The target is a type II toxin-antitoxin system RelE/ParE family toxin from Gemmatimonadaceae.

Target sequence: MIEIRWTEHAFENLRGIHAQIALSSPAVAREVAARLWESVGQLRHFPDSGRMVPERRAPDLRELVLPPYRLVYRRHEAVVEILTVFHGTMRFPRRLPGEAR

Starting minibinder sequence: MSERQFKTFKEFEKYLKENGGKGPIGPIHDEYKGFAIVDRLVPDEKDPKKKIEMYAIYDENNNELKMVKTMDEADAYIDELAEIEKKEEENQ

Here is the predicted structure of the unmutated complex.
């Protein structure tokens, strides 16, 4: 079974997204957090189900498109590492967790 | 920071409830010279149903300093702050 590992950056993304939505509706914020959590859970069984990130052309860098969000992960042999979650209408992040500046 | 992992949604939800105010409002898009650049969606003046994409700049203490329209503007503002900090260190 594939291990799901969240980076601290990705958890902070979820906290920030949740906090933003919760300003208007705590119930919707919870629902969105639950949807993101459940979608990531599917990667335990289908780690290659996400599409290759078009901005990077790296075979191990994939994403789930969960409107309005894009959730970027790195596929290792036994681990799926969740790197970042951001609004899909925004530009792709200049750097991902672990990249040099 | 890399050691935090949650086994269940209940643990994750508890974390979200307990930590909602312990960081920027919105997802951190990038970090630059110790500042966080955070995604922000602002209602469009011309069409309130649409959102304008902006970036909010936060310092290390979770203070929102400025909101700008582009990453170049965010970088320039942060560079200005870093220059001010450098001058203060030289004066100590």
């Amino acid at each position: 079974m594939i291990e799901i590992r969240w980076t601290e950056h990705a958890f902070e993304n979820l906290r920030g997204i949740h906090a933003q939505i919760a300003l208007s509706s705590p119930a919707v914020a919870r629902e969105v957090a639950a949807r993101l959590w459940e979608s990531v859970g599917q990667l335990r069984h289908f780690p290659d189900s996400g599409r290759m990130v078009p901005e990077r052309r790296a075979p191990d860098l994939r994403e789930l498109v969960l409107p309005p969000y894009r959730l970027v992960y790195r596929r290792h042999e036994a681990v799926v590492e969740i790197l970042t979650v951001f609004h899909g209408t925004m530009r792709f992040p200049r750097r991902l967790p672990g990249e040099a500046r | 920071m890399s050691e935090r992992q949650f086994k269940t949604f209940k643990e994750f939800e508890k974390y979200l409830k307990e930590n909602g105010g312990k960081g920027p409002i919105g997802p951190i898009h990038d970090e630059y010279k110790g500042f966080a650049i955070v995604d922000r969606l602002v209602p469009d003046e011309k069409d309130p149903k649409k959102k304008i994409e902006m970036y909010a700049i936060y310092d290390e203490n979770n203070n929102e300093l400025k909101m700008v329209k582009t990453m170049d503007e965010a970088d320039a503002y942060i560079d200005e702050l870093a220059e001010i900090e450098k001058k203060e260190e030289e004066n100590q």

All structures and outcomes here are computed predictions, untested by experiment.

## Candidate 1

What does K17E, a charge reversal in the binder's second helix, do?

Result: It ranks about level with the starting design, which remains the running best. Neither side chain makes steady contact with the target, which probably explains why the charge matters little.

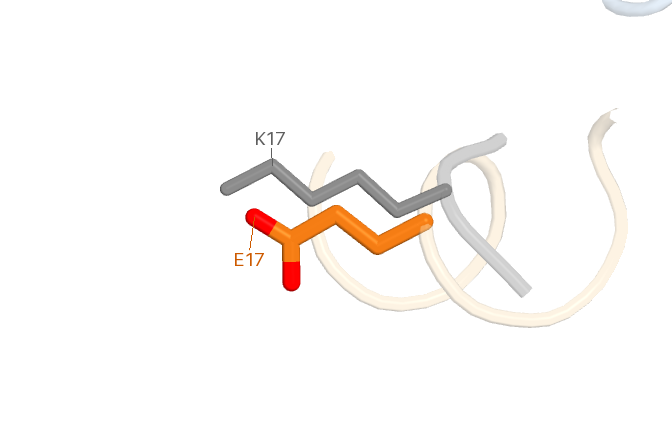
K17E, with no target residue near enough to draw; close-ups show old side chains in gray, new ones in orange and target residues in blue. These views use one predicted model apiece and draw its polar contacts as dashes; the text counts only contacts that most of the models share.

## Candidate 2

How do Y15F in the second helix and E31D in the first strand fare?

Result: Predicted binding is essentially unchanged, so neither is kept. F15 gains packing against target R15. Binder position 31 trades a backbone hydrogen bond to target R95 for a salt bridge with R101.

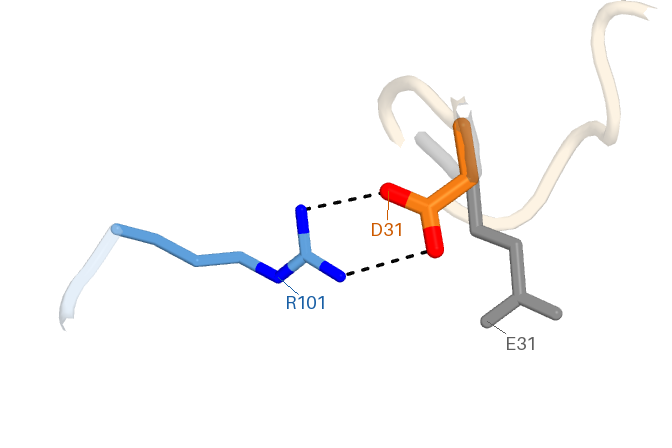
E31D with target R101.

## Candidate 3

What follows from F9M and F12Y in the second helix, plus Y32M in the first strand?

Result: The candidate ties with the running best and is set aside. Binder M9 keeps the phenylalanine's contacts with target A34 and W37 but loses R30 and A33. Y12 lies against target F11, L14 and W37 as F12 does, suggesting room for a hydroxyl. Position 32 makes no lasting contact.

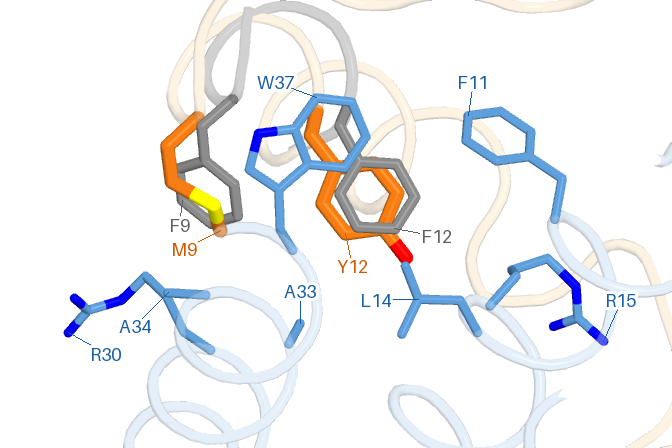
F9M and F12Y with target F11, L14, R30, A33, A34 and W37.

## Candidate 4

Does R4Q, in the first helix, change anything?

Result: The ranking holds steady, and R4 stays. The arginine forms a salt bridge and a backbone hydrogen bond with target E8, whereas glutamine only grazes target F11. That charge pair appears dispensable.

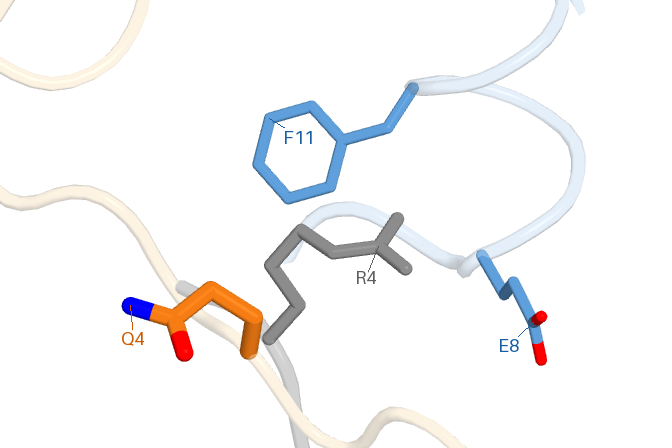
R4Q with target E8 and F11.

## Candidate 5

What about the loop mutations T8S and I25F?

Result: They perform much like the running best in silico and are dropped. Either residue at binder position 8 just brushes target W37. F25 keeps the isoleucine's contacts with target A19 and Q20 and also reaches L23, with no evident benefit.

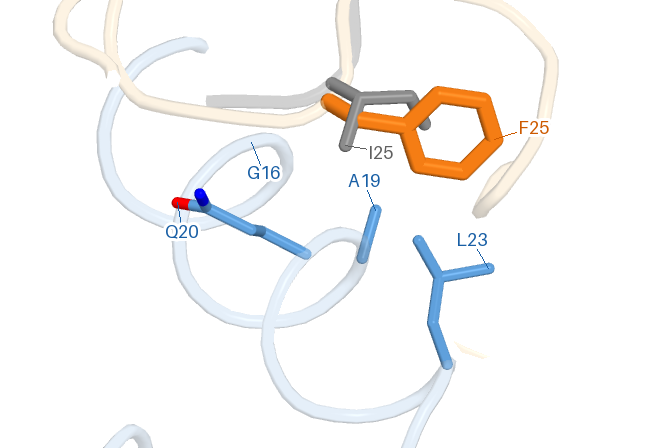
I25F with target A19, Q20 and L23.

## Candidate 6

How does the binder respond to M1Y at its tip and F12M in the second helix?

Result: No real change in binding is predicted, and the running best stands. Neither residue at position 1 touches the target steadily. M12 loses target F11 but still covers L14 and W37, so a flexible hydrophobic chain seems able to replace the ring.

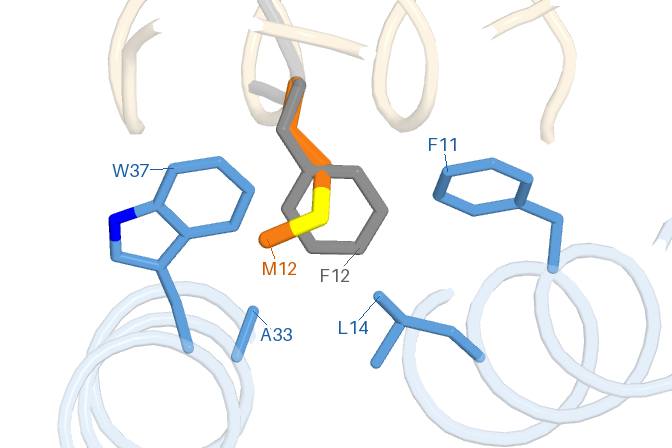
F12M with target F11, L14 and W37.

## Candidate 7

What happens with I28M in a loop and D39E in the second strand?

Result: The pair ranks about the same and is not adopted. M28 keeps packing on target H9 and a backbone hydrogen bond to N13, but loses the bond to H9 and contact with E12. The longer E39 retains target M90 while reaching F86 and the backbone of H87. Gains and losses may offset each other.

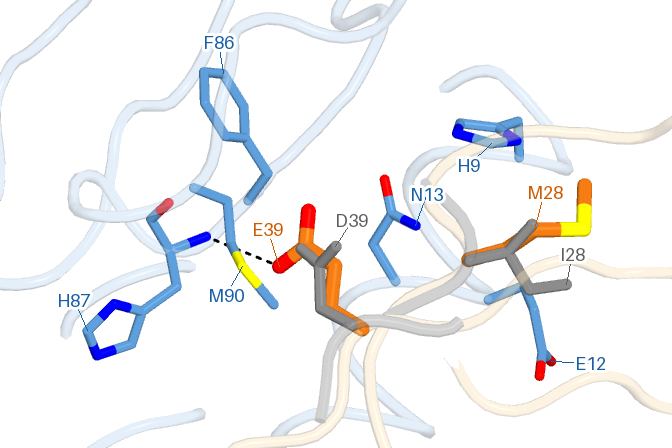
I28M and D39E with target H9, E12, N13, F86, H87 and M90.

## Candidate 8

What is the effect of H29F in the first strand?

Result: It leaves the ranking much as it was, so H29 stays. Histidine hydrogen-bonds to the backbone of target R91 and rests on P93. Phenylalanine cannot make that bond but lies along R91, F92, P93 and R94, apparently an even exchange.

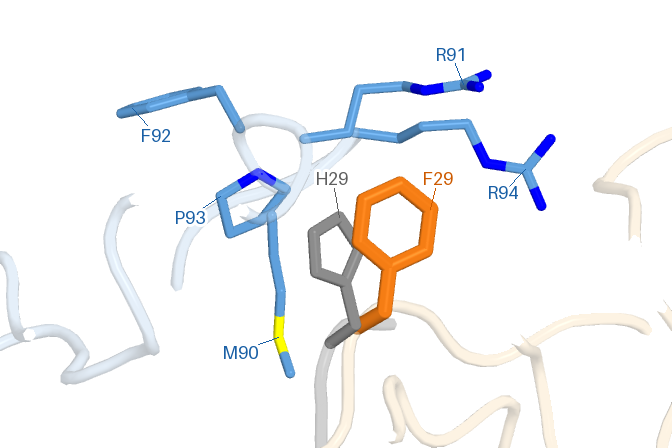
H29F with target R91, F92, P93 and R94.

## Candidate 9

How does R4N fare in the first helix?

Result: Predicted binding again holds level, and the mutation is left behind. Asparagine gives up target E8 and settles against F11, while binder E3 gains a salt bridge with target R5. Like R4Q, this suggests position 4 need not be charged.

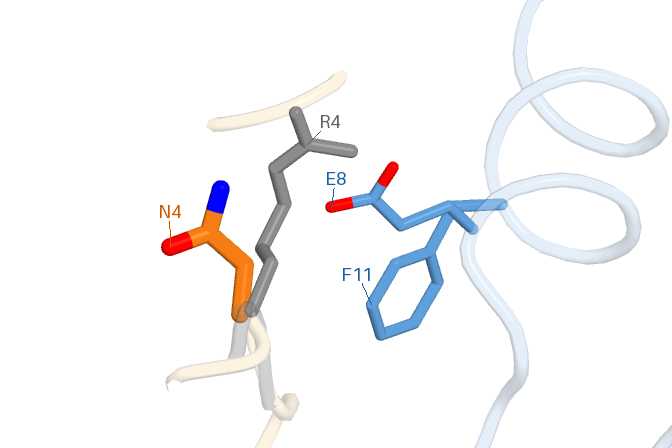
R4N with target E8 and F11.

## Candidate 10

What do P27T in a loop and M54F in the third strand bring?

Result: Together they are predicted to weaken binding and are discarded. Binder P27 sits against target N13, I17 and H87; threonine keeps only N13 and picks up F86. F54 loses the methionine's faint contact with target M90. Proline's rigid ring may hold the loop in shape, though neither mutation is tested alone.

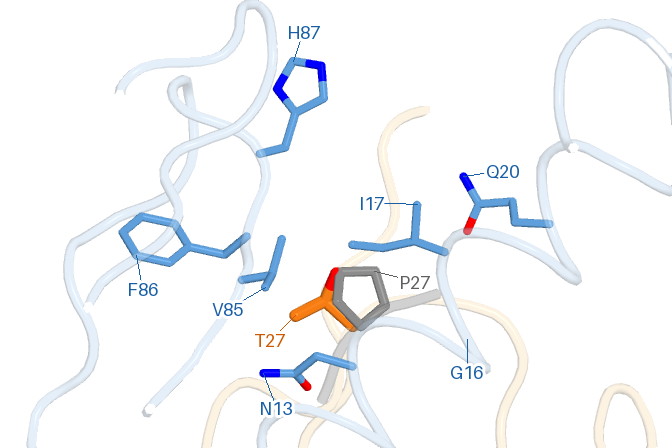
P27T with target N13, I17, F86 and H87.

## Candidate 11

Where do E13Q in the second helix and E31R in the first strand lead?

Result: This candidate ranks higher and becomes the running best. Binder Q13 only skims target R30, where glutamate forms a salt bridge. Binder R31 loses the backbone hydrogen bond to target R95 and has no steady contact here. Although H29 gains packing on target R91, the contacts do not readily explain the improvement.

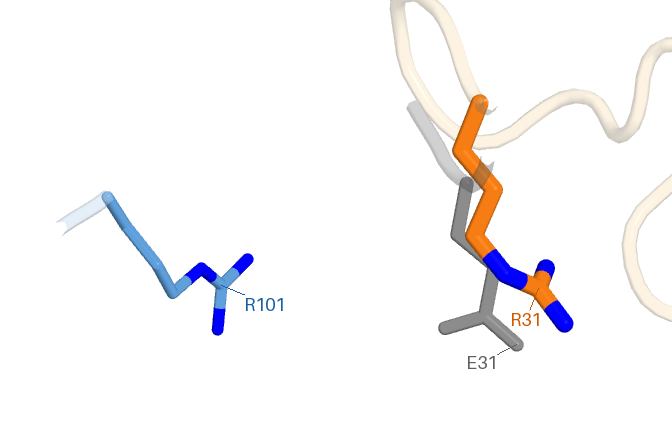
E31R with target R101.

## Candidate 12

Does L16I, in the second helix, make a difference?

Result: It underperforms the new running best in silico, so leucine stays. Both isomers contact target R15 and H18, leaving the drop unexplained by contacts. Isoleucine branches closer to the backbone and may suit this helix less well.

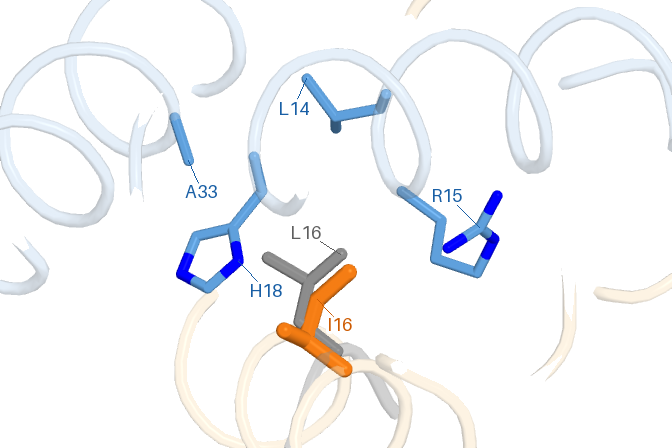
L16I with target R15 and H18.

## Candidate 13

What comes of F9R in the second helix, with the loop mutations I28P and N62Y?

Result: The combination is predicted to strengthen binding and is carried forward. Binder F9 lies on target A33, A34 and W37. Arginine keeps A34 and forms salt bridges with target E31 and E38, while binder F12 spreads onto A33 and A34.

P28 swaps packing on target H9 for E12 and N13, retaining the backbone hydrogen bond to N13. Position 62 stays out of steady contact. Matching the target's acidic pair is a plausible cause, but the credit cannot be divided.

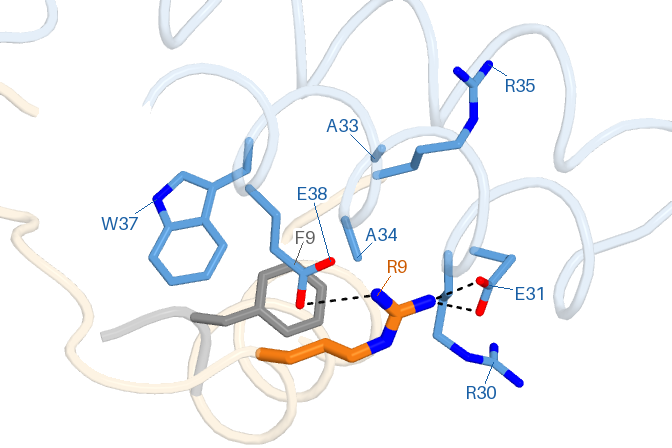
F9R with target E31, A33, A34, W37 and E38.

## Candidate 14

How do R9N and Q13D, both in the second helix, compare?

Result: They rank lower, and the running best is retained. Binder N9 hydrogen-bonds to target W37 and E38, but the salt bridges are gone. D13 loses the packing that Q13 now makes on target A34 and hardly reaches R30. Shorter side chains and a more negative charge could both contribute.

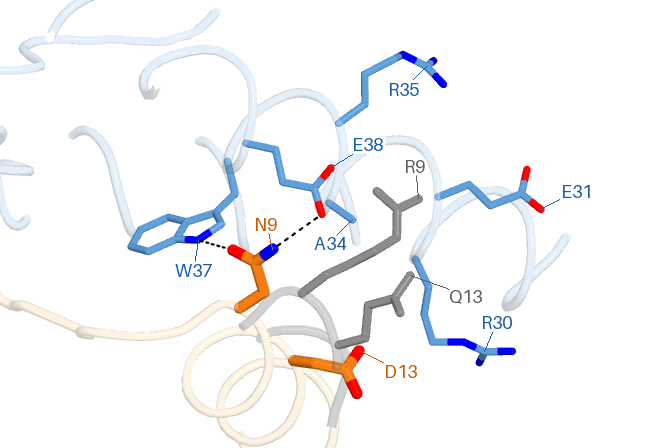
R9N and Q13D with target R30, E31, A34, W37 and E38.

## Candidate 15

What do F6H in the first helix, R9Q in the second and Y55R in the third strand do?

Result: The set is predicted to impair binding and is not kept. Binder H6 loses the phenylalanine's packing on target F11 and W37. Q9 hydrogen-bonds to target E38 and the backbone of A34 but forms no salt bridge. Y55 contacts target M90 and the backbone of R91, whereas R55 puts like charge beside R91. Any of these could be responsible.

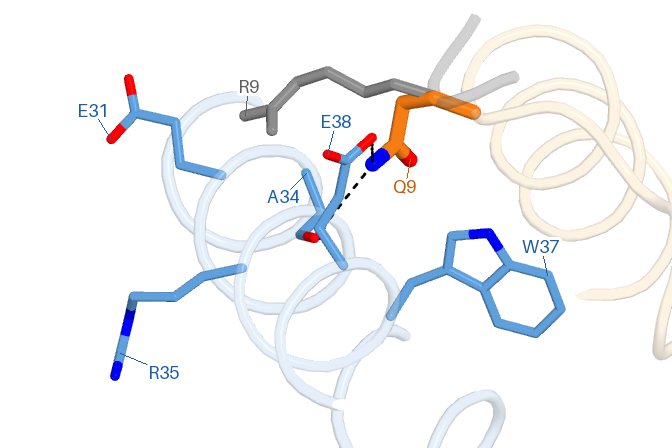
R9Q with target E31, A34 and E38.

## Candidate 16

What does K7F, in the loop after the first helix, do?

Result: It outperforms the running best in silico and replaces it. Lysine scarcely meets target W37, while F7 packs against it and adds a backbone hydrogen bond. Binder F6 loses its contacts with target F11 and W37, suggesting that the new ring takes over as the tryptophan's partner.

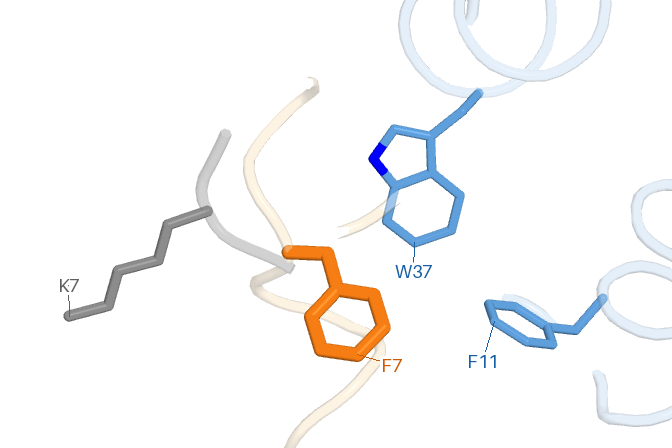
K7F with target F11 and W37.

## What this target favors

The best design carries K7F, F9R, E13Q, I28P, E31R and N62Y. It ranks far higher than the start, with a confidently predicted interface.

Final sequence: MSERQFFTRKEFQKYLKENGGKGPIGPPHDRYKGFAIVDRLVPDEKDPKKKIEMYAIYDENYNELKMVKTMDEADAYIDELAEIEKKEEENQ

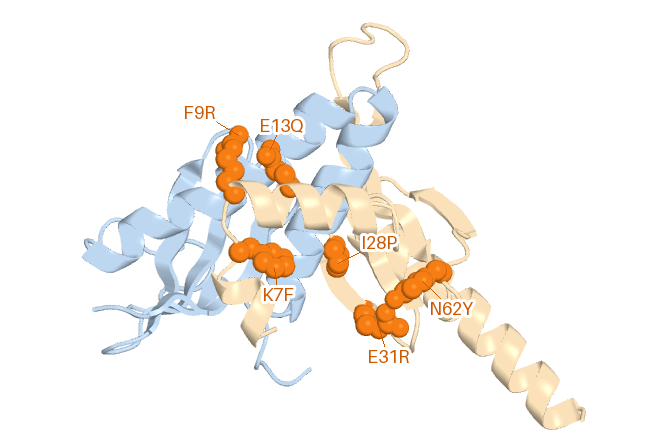
The final complex, with the target pale blue, the binder pale orange and side chains that differ from the start as orange spheres.

The predictions favor hydrophobic cover for target F11, L14 and W37: an aromatic ring at binder position 7, and a large hydrophobic residue at 12. They lean toward arginine at 9, facing target E31 and E38, and glutamine at 13, although neither is tested alone. Leucine is preferred to isoleucine at 16.

The binder's loop holds target R15 and G16 through backbone hydrogen bonds, with prolines 27 and 28 against N13. Near the target's tail, acidic binder D30 pairs with R94 and R95, and D75 with R94, though neither acid is varied. Binder D39, E53 and Y55 surround target M90.

Binder positions 4, 17, 25 and 29 tolerate the substitutions tried. The predictions argue against L16I and, less directly because they come in combinations, against replacing P27, putting neutral amides at 9 or aspartate at 13, or placing positive charge at 55 beside target R91.